The target was a collagen triple helix repeat-containing protein from the Flavobacteriaceae, possibly just one domain of it. Its binding site spanned strands, loops and short helical stretches, mixing acidic and aromatic side chains.

Target sequence: MKTQTIQTLMSKTKFVLLAFLVAFSYSCSPEDGNDGAPGPAGEDGNANVVSSDWFSIQFDYTNGANDYGYMSIDIPNYQEFVDNGGMAMVYLKQTLGNDYIIHPLPFEDVFNFALANVPSEGVENSLIIFANQSNVIDLETEPNLTFRYVLVPGNAMNKKATDLTKMSYEEAMSHFKIKQ

Starting 72-residue minibinder: STEAFIDSTENPLFKEVFREFFEKVEAEGLGDLDRQEMKAEFGKHARAYFAEHPDLDLLPLHIQFTSFLNAQ

Computed backbone of the complex, before any changes:
């Protein structure tokens, strides 16, 4: 009976964490796409989807303690994009020599993103990517941590079964026909 | 215009930071940066300008600069 005590729960916790990391590893690809452009207008599942290349975060603003900052990316026709059910996904690529892991944001308590229009805070009609860590400015020159975003207009999600938050990076690239 | 923006800035520290930034933009040929790139460049400039004042909150400066860019 005591074999299912605290150690069993900790083992299940470790297994869940390990399985989570392994799943991300197997759903990641080493290919950096040279595809930053959406496909031709009117095509299925790829029309007007916008993706970036992999980039280092460059902060608009960092706080005085140097432990918080954000990068804002203008969204053209922001109000229309939001009103029509547009969504954003952001990915973090962590590189270790020849190996890498691609994580969806949010990543731990460190990286997150939002669609925001808050002029009183200096953010207008933007995708913001924000970071919470010591010496946050150092991220601007960290080649082993890069980001990629995808903007999906509402009409590109016309199949009701699409749930962007449950897609792996590889599934999203395949579904929207974004060349890696 | 950038001259009108600088001239209308009442805080003398902010005015000087903006003036030096737009002189840098001209001298380094940065006029073609998009809005995100320009915000990032100003962020770097302001951090460097106030490097000896790490307790200074740059948020008001950032808000004023962003408001100017959005009015363009």
């Amino acid at each position: 009976m005591k074999t299912q005590t605290i150690q069993t729960l900790m083992s299940k916790t470790k297994f869940v964490l390990l399985a989570f990391l392994v799943a991300f590893s197997y759903s990641c690809s080493p290919e950096d796409g040279n595809d930053g452009a959406p496909g031709p207008a009117g095509e299925d599942g790829n029309a007007n989807v916008v993706s970036s290349d992999w980039f280092s975060i460059q902060f608009d603003y960092t706080n005085g303690a140097n432990d918080y900052g954000y990068m804002s990316i203008d969204i053209p026709n922001y109000q229309e994009f939001v009103d029509n059910g547009g969504m954003a996904m952001v990915y973090l690529k962590q590189t270790l020599g020849n190996d890498y892991i691609i994580h969806p944001l949010p990543f731990e308590d460190v990286f997150n993103f939002a669609l925001a229009n808050v002029p009183s805070e200096g953010v207008e009609n933007s995708l913001i990517i924000f970071a919470n860590q010591s010496n946050v400015i150092d991220l601007e020159t960290e080649p082993n941590l890069t980001f990629r975003y995808v903007l999906v207009p509402g009409n590109a999600m016309n199949k009701k079964a699409t749930d962007l938050t449950k897609m792996s990076y590889e599934e999203a690239m395949s579904h929207f026909k974004i060349k890696q | 215009s950038t001259e009108a923006f600088i001239d209308s800035t009442e805080n003398p520290l902010f005015k000087e930071v903006f003036r030096e930034f737009f002189e840098k933009v001209e001298a380094e040929g940065l006029g073609d940066l998009d809005r995100q790139e320009m915000k990032a460049e100003f962020g770097k400039h302001a951090r460097a300008y106030f490097a000896e004042h790490p307790d200074l909150d740059l948020l008001p400066l950032h808000i004023q600069f962003t408001s100017f860019l959005n009015a363009q």

The binder met this site with its third and fourth helices. All structures and outcomes here were computed, with each effect judged by comparing predicted interfaces, and nothing was measured. Each trial altered the parent sequence, the best design up to that point, and was compared with it.

## Trial 1: His62

Lysine went in place of the binder's His62, which lay against the target's Asp60, Tyr61 and Tyr70 and hydrogen-bonded to Tyr70. This was predicted to diminish binding sharply. No reliable pose emerged, suggesting that a flexible chain could not replace a compact ring beside the tyrosines.

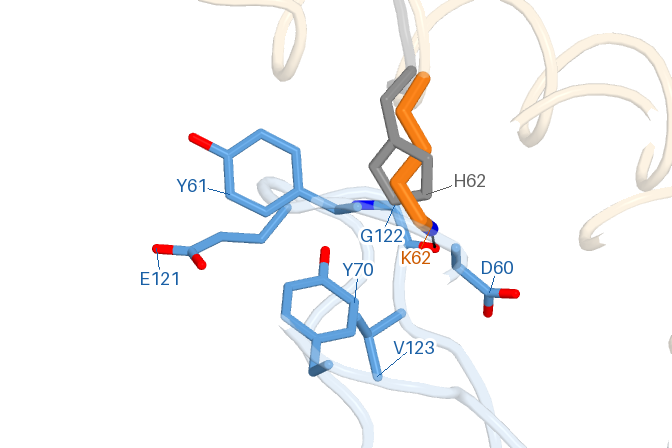
Lysine in place of His62 near Asp60, Tyr61 and Tyr70, with the old side chain gray, the new one orange and target residues blue. Throughout, dashed lines are the polar contacts of just the one model drawn; the description keeps to bonds found in a majority of the models.

## Trial 2: Gln36

The binder's Gln36 hydrogen-bonded to the target's backbone at Gln58 and touched Met71 and Ile73. Phenylalanine in its place was predicted to diminish binding greatly. The complex could not be modelled with confidence; the ring may have been too bulky, and it could not supply that hydrogen bond.

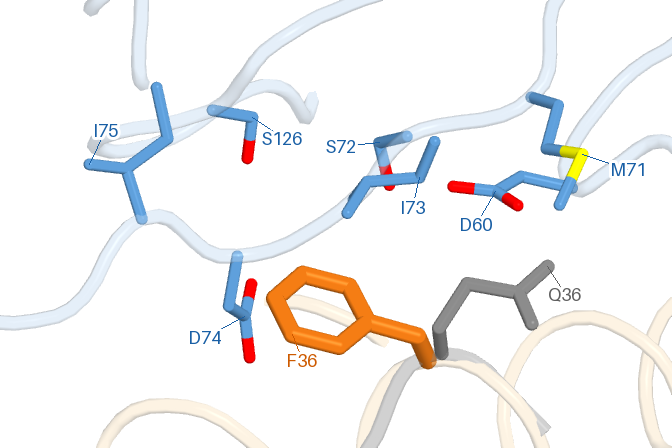
Phenylalanine in place of Gln36, overlaid on the parent's pose, near target Met71 and Ile73.

## Trial 3: Arg47

Tyrosine was tried in place of Arg47, which rested on the target's Ile137 and formed a salt bridge with Glu140. Predicted binding was steeply diminished, with no dependable pose. Losing the positive charge opposite the glutamate was a likely cause.

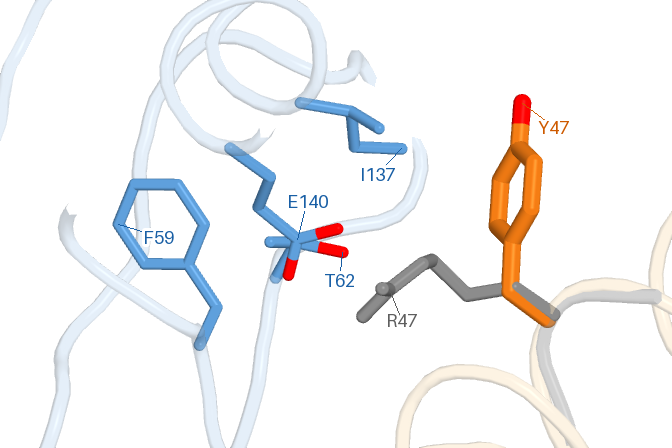
Tyrosine in place of Arg47, overlaid on the parent's pose, near target Ile137 and Glu140.

## Trial 4: Arg35, Lys44 and Ile63

This trial put alanine in place of Arg35, methionine in place of Lys44 and arginine in place of Ile63. The old residues had, respectively, paired with the target's Asp74, hydrogen-bonded to Gln58 and leaned on Glu121. Together the substitutions were predicted to diminish binding severely, leaving the pose uncertain. The lost salt bridge may have mattered, but no single change could be blamed.

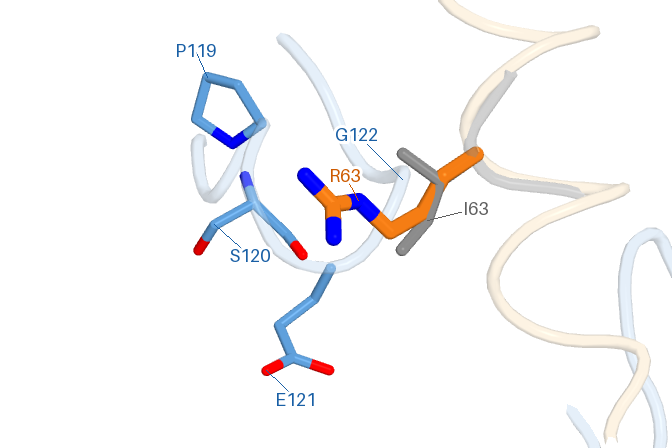
Arginine in place of Ile63, overlaid on the parent's pose, near target Ser120 and Glu121.

## Trial 5: Ile63

Threonine went in place of Ile63, a neighbor of the target's Glu121. Predicted binding was essentially unchanged, and the parent sequence stayed. Thr63 touched the target's Gly122, and both it and the binder's Thr66 hydrogen-bonded to that residue's backbone. The binder's Lys39 lost its hydrogen bond to target Ser72, so gains and losses may have cancelled.

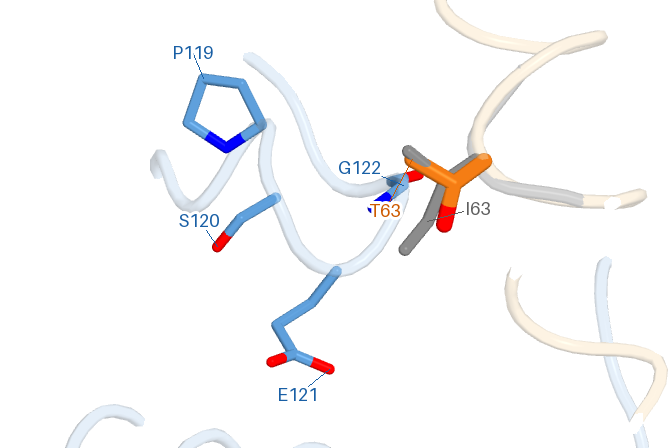
Threonine in place of Ile63, with the old binder overlaid on the new pose, near target Glu121 and Gly122.

## Trial 6: Gln36

Leucine was tested in place of Gln36, the residue touching the target's Gln58, Met71 and Ile73. It was predicted to diminish binding heavily, and gave no trustworthy pose. Since leucine is smaller than phenylalanine, their shared lack of a polar tip seemed a better explanation than bulk alone.

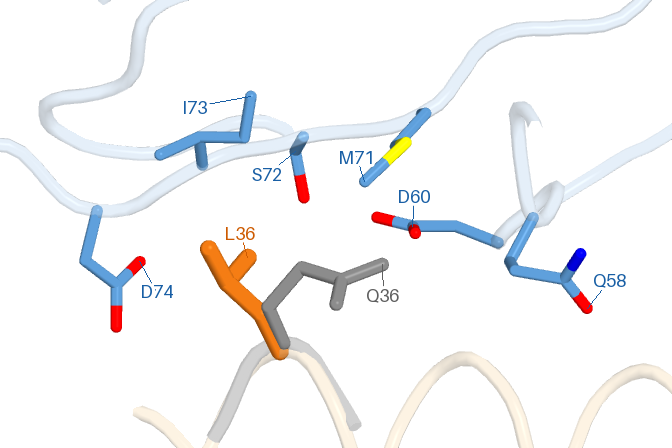
Leucine in place of Gln36, overlaid on the parent's pose, near target Gln58, Met71 and Ile73.

## Trial 7: Leu59

The binder's Leu59 sat against the target's Tyr61. Lysine in its place was predicted to boost binding, and joined the parent sequence. Lys59 kept that contact, formed a salt bridge with target Glu121, and hydrogen-bonded to Tyr70 and the Glu121 backbone. The binder's Thr66 also gained a hydrogen bond to the target's Gly122 backbone. Lysine probably suited the spot because its hydrocarbon stem could do leucine's job while its charged tip reached new partners.

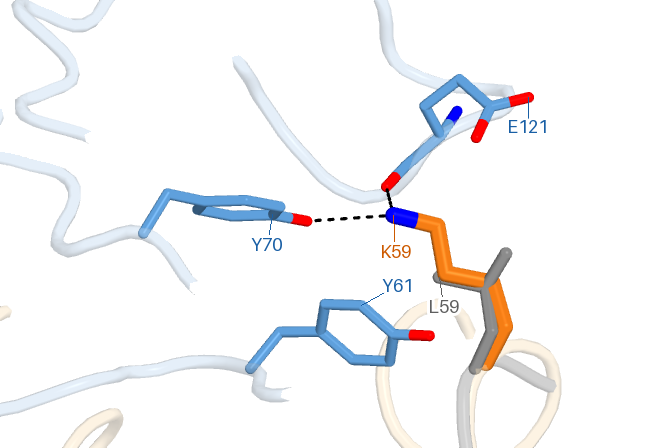
Lysine in place of Leu59, beside target Tyr61, Tyr70 and Glu121.

## Trial 8: Pro54

Tyrosine went in place of Pro54, a binder loop residue that only grazed the target's Gly64. The change was predicted to diminish binding. Tyr54 found no lasting contact, and the loop may have missed proline's rigidity.

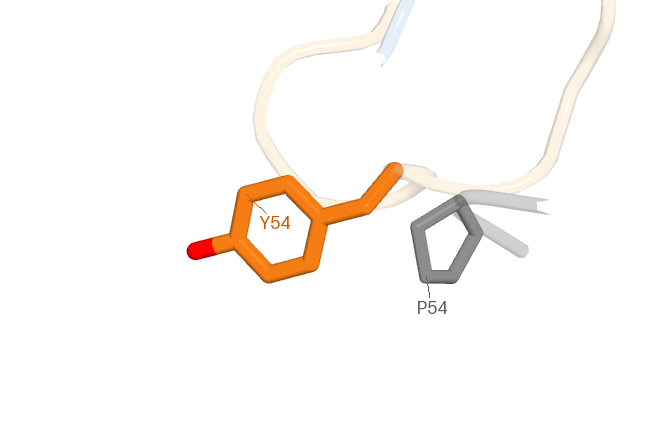
Tyrosine in place of Pro54, with no target residue close enough to show.

## Trial 9: Ala40

Isoleucine was put in place of Ala40, which touched the target's Gln58. Predicted binding was boosted, so the substitution was carried forward. Ile40 had the same partner, and its larger hydrophobic side chain perhaps covered the glutamine more fully.

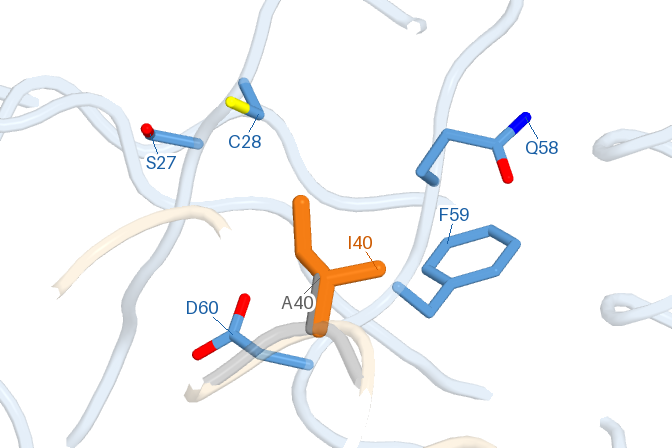
Isoleucine in place of Ala40, with the old binder overlaid on the new pose, near target Gln58.

## Trial 10: Ala71

Near the binder's C-terminus, serine went in place of Ala71, which had no consistent target contact. This was predicted to leave binding about the same, and was not kept. Ser71 stayed clear of the target too, which probably explained the indifference.

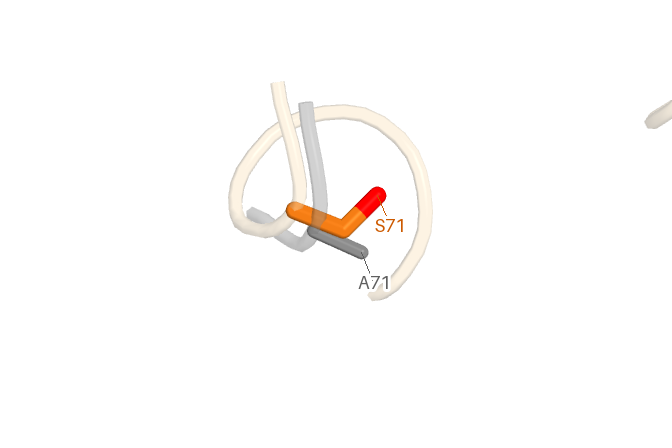
Serine in place of Ala71, with no target residue close enough to show.

## Trial 11: Lys39, Gly43 and Lys44

The third helix received phenylalanine in place of Lys39, serine in place of Gly43 and phenylalanine in place of Lys44. In the parent sequence, Lys39 and Gly43 brushed the target's Asp60, while Lys44 hydrogen-bonded to Gln58. The combination was predicted to diminish binding drastically, and no credible pose resulted. Trading positive charges for rings plausibly suited this acidic surface poorly, though the individual effects were not separated.

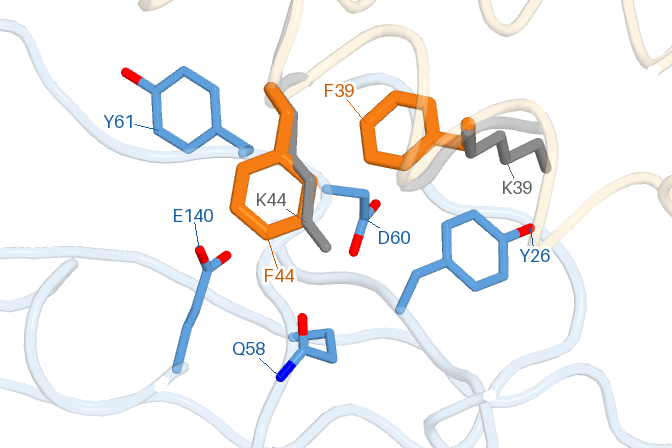
Phenylalanines in place of Lys39 and Lys44, overlaid on the parent's pose, near target Gln58 and Asp60.

## Trial 12: Tyr49, Ala51 and Ile63

Lysine went in place of Tyr49, leucine in place of Ala51 and valine in place of Ile63. Only Ile63 had consistently touched the target, at Ser120 and Glu121. The set was predicted to boost binding and became the parent sequence.

Val63 kept the same partners, while Lys49 and Leu51 made no stable contact. Elsewhere, the binder's Lys39, Arg47 and Phe50 settled against the target's Asp60, Thr62 and Gly64, respectively, and Lys44 lost its hydrogen bond to Gln58. The third helix may have seated better, but no one substitution could take the credit.

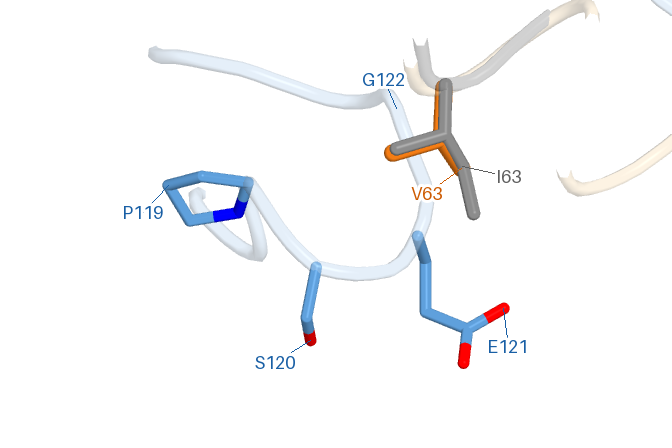
Valine in place of Ile63, beside target Ser120 and Glu121.

## Trial 13: Arg47

Histidine was tried in place of Arg47, which now lay on the target's Thr62 and Ile137 while pairing with Glu140. The prediction was for greatly diminished binding, without a convincing pose. Like tyrosine, the mostly neutral histidine probably lacked arginine's combination of reach and charge.

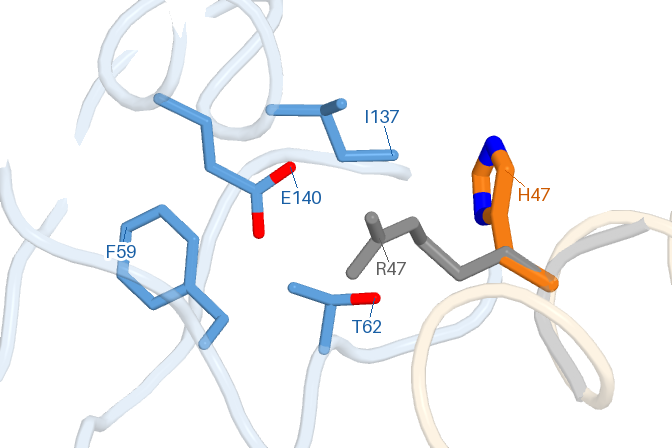
Histidine in place of Arg47, overlaid on the parent's pose, near target Thr62, Ile137 and Glu140.

## Trial 14: Thr66

The binder's Thr66 rested on the target's Gly122. Arginine in its place was predicted to diminish binding sharply. The pose became unreliable, perhaps because so long a side chain had no room against the target's backbone.

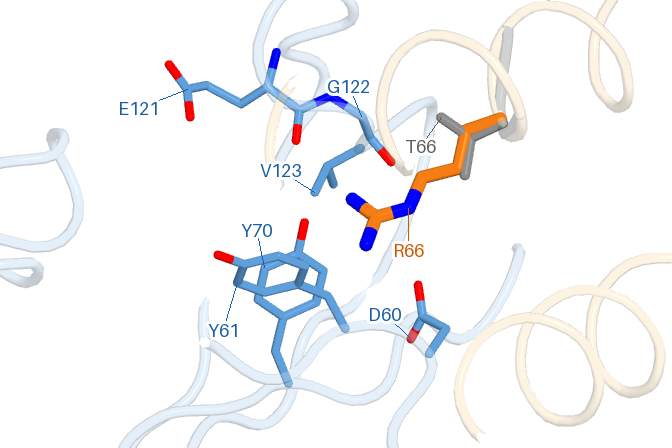
Arginine in place of Thr66, overlaid on the parent's pose, near target Glu121 and Gly122.

## Trial 15: Leu58

Threonine went in place of Leu58, which skimmed the target's Tyr61, Thr62, Asn63 and Gly64. Predicted binding was diminished, so leucine stayed. Thr58 no longer reached Asn63, but such faint contacts explained little; threonine's lower preference for helices may have contributed.

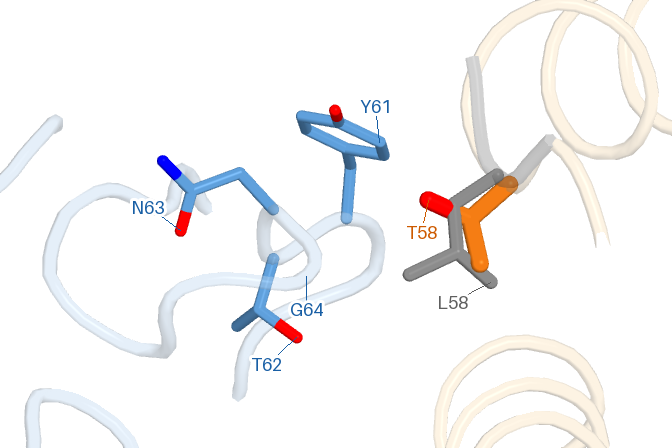
Threonine in place of Leu58, near target Tyr61, Thr62, Asn63 and Gly64.

## What the target wanted

The best design came from trial 12 and carried Ile40, Lys49, Leu51, Lys59 and Val63. Its interface was confidently modelled, and its predicted binding was greatly boosted over the start.

Final sequence: STEAFIDSTENPLFKEVFREFFEKVEAEGLGDLDRQEMKIEFGKHARAKFLEHPDLDLKPLHVQFTSFLNAQ

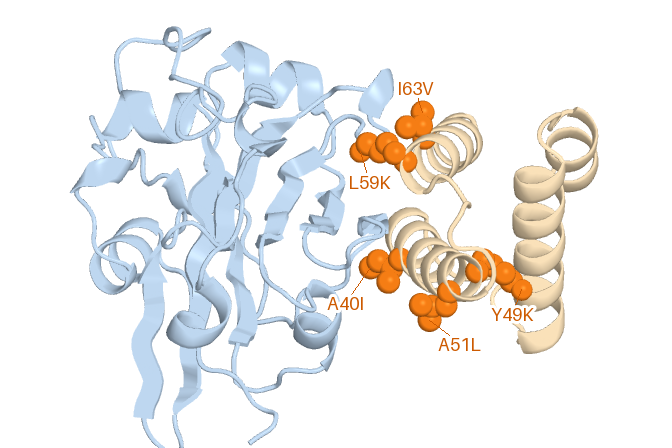
The final complex, with the target pale blue, the binder pale orange and side chains differing from the start as orange spheres.

The predictions favored long, positive side chains facing the target's acids: Arg47 at Glu140 and Lys59 at Glu121. The binder's Arg35 and Lys39 also paired with target Asp74, though neither was tested alone.

Shape appeared to matter as well. The favored binder had His62 against the target's tyrosines, polar Gln36 beside Ile73, hydrophobic Ile40 on Gln58 and compact Thr66 on Gly122. Binder position 63 accommodated isoleucine, threonine or valine, all branched near the backbone.

The predictions argued against hydrophobic replacements for Gln36, rings in place of Arg47, and replacing the peripheral Pro54 or Leu58 as tried here. They also discouraged adding positive charge indiscriminately: even on this acidic site, lysine at binder position 62 and arginine at 66 fared very poorly.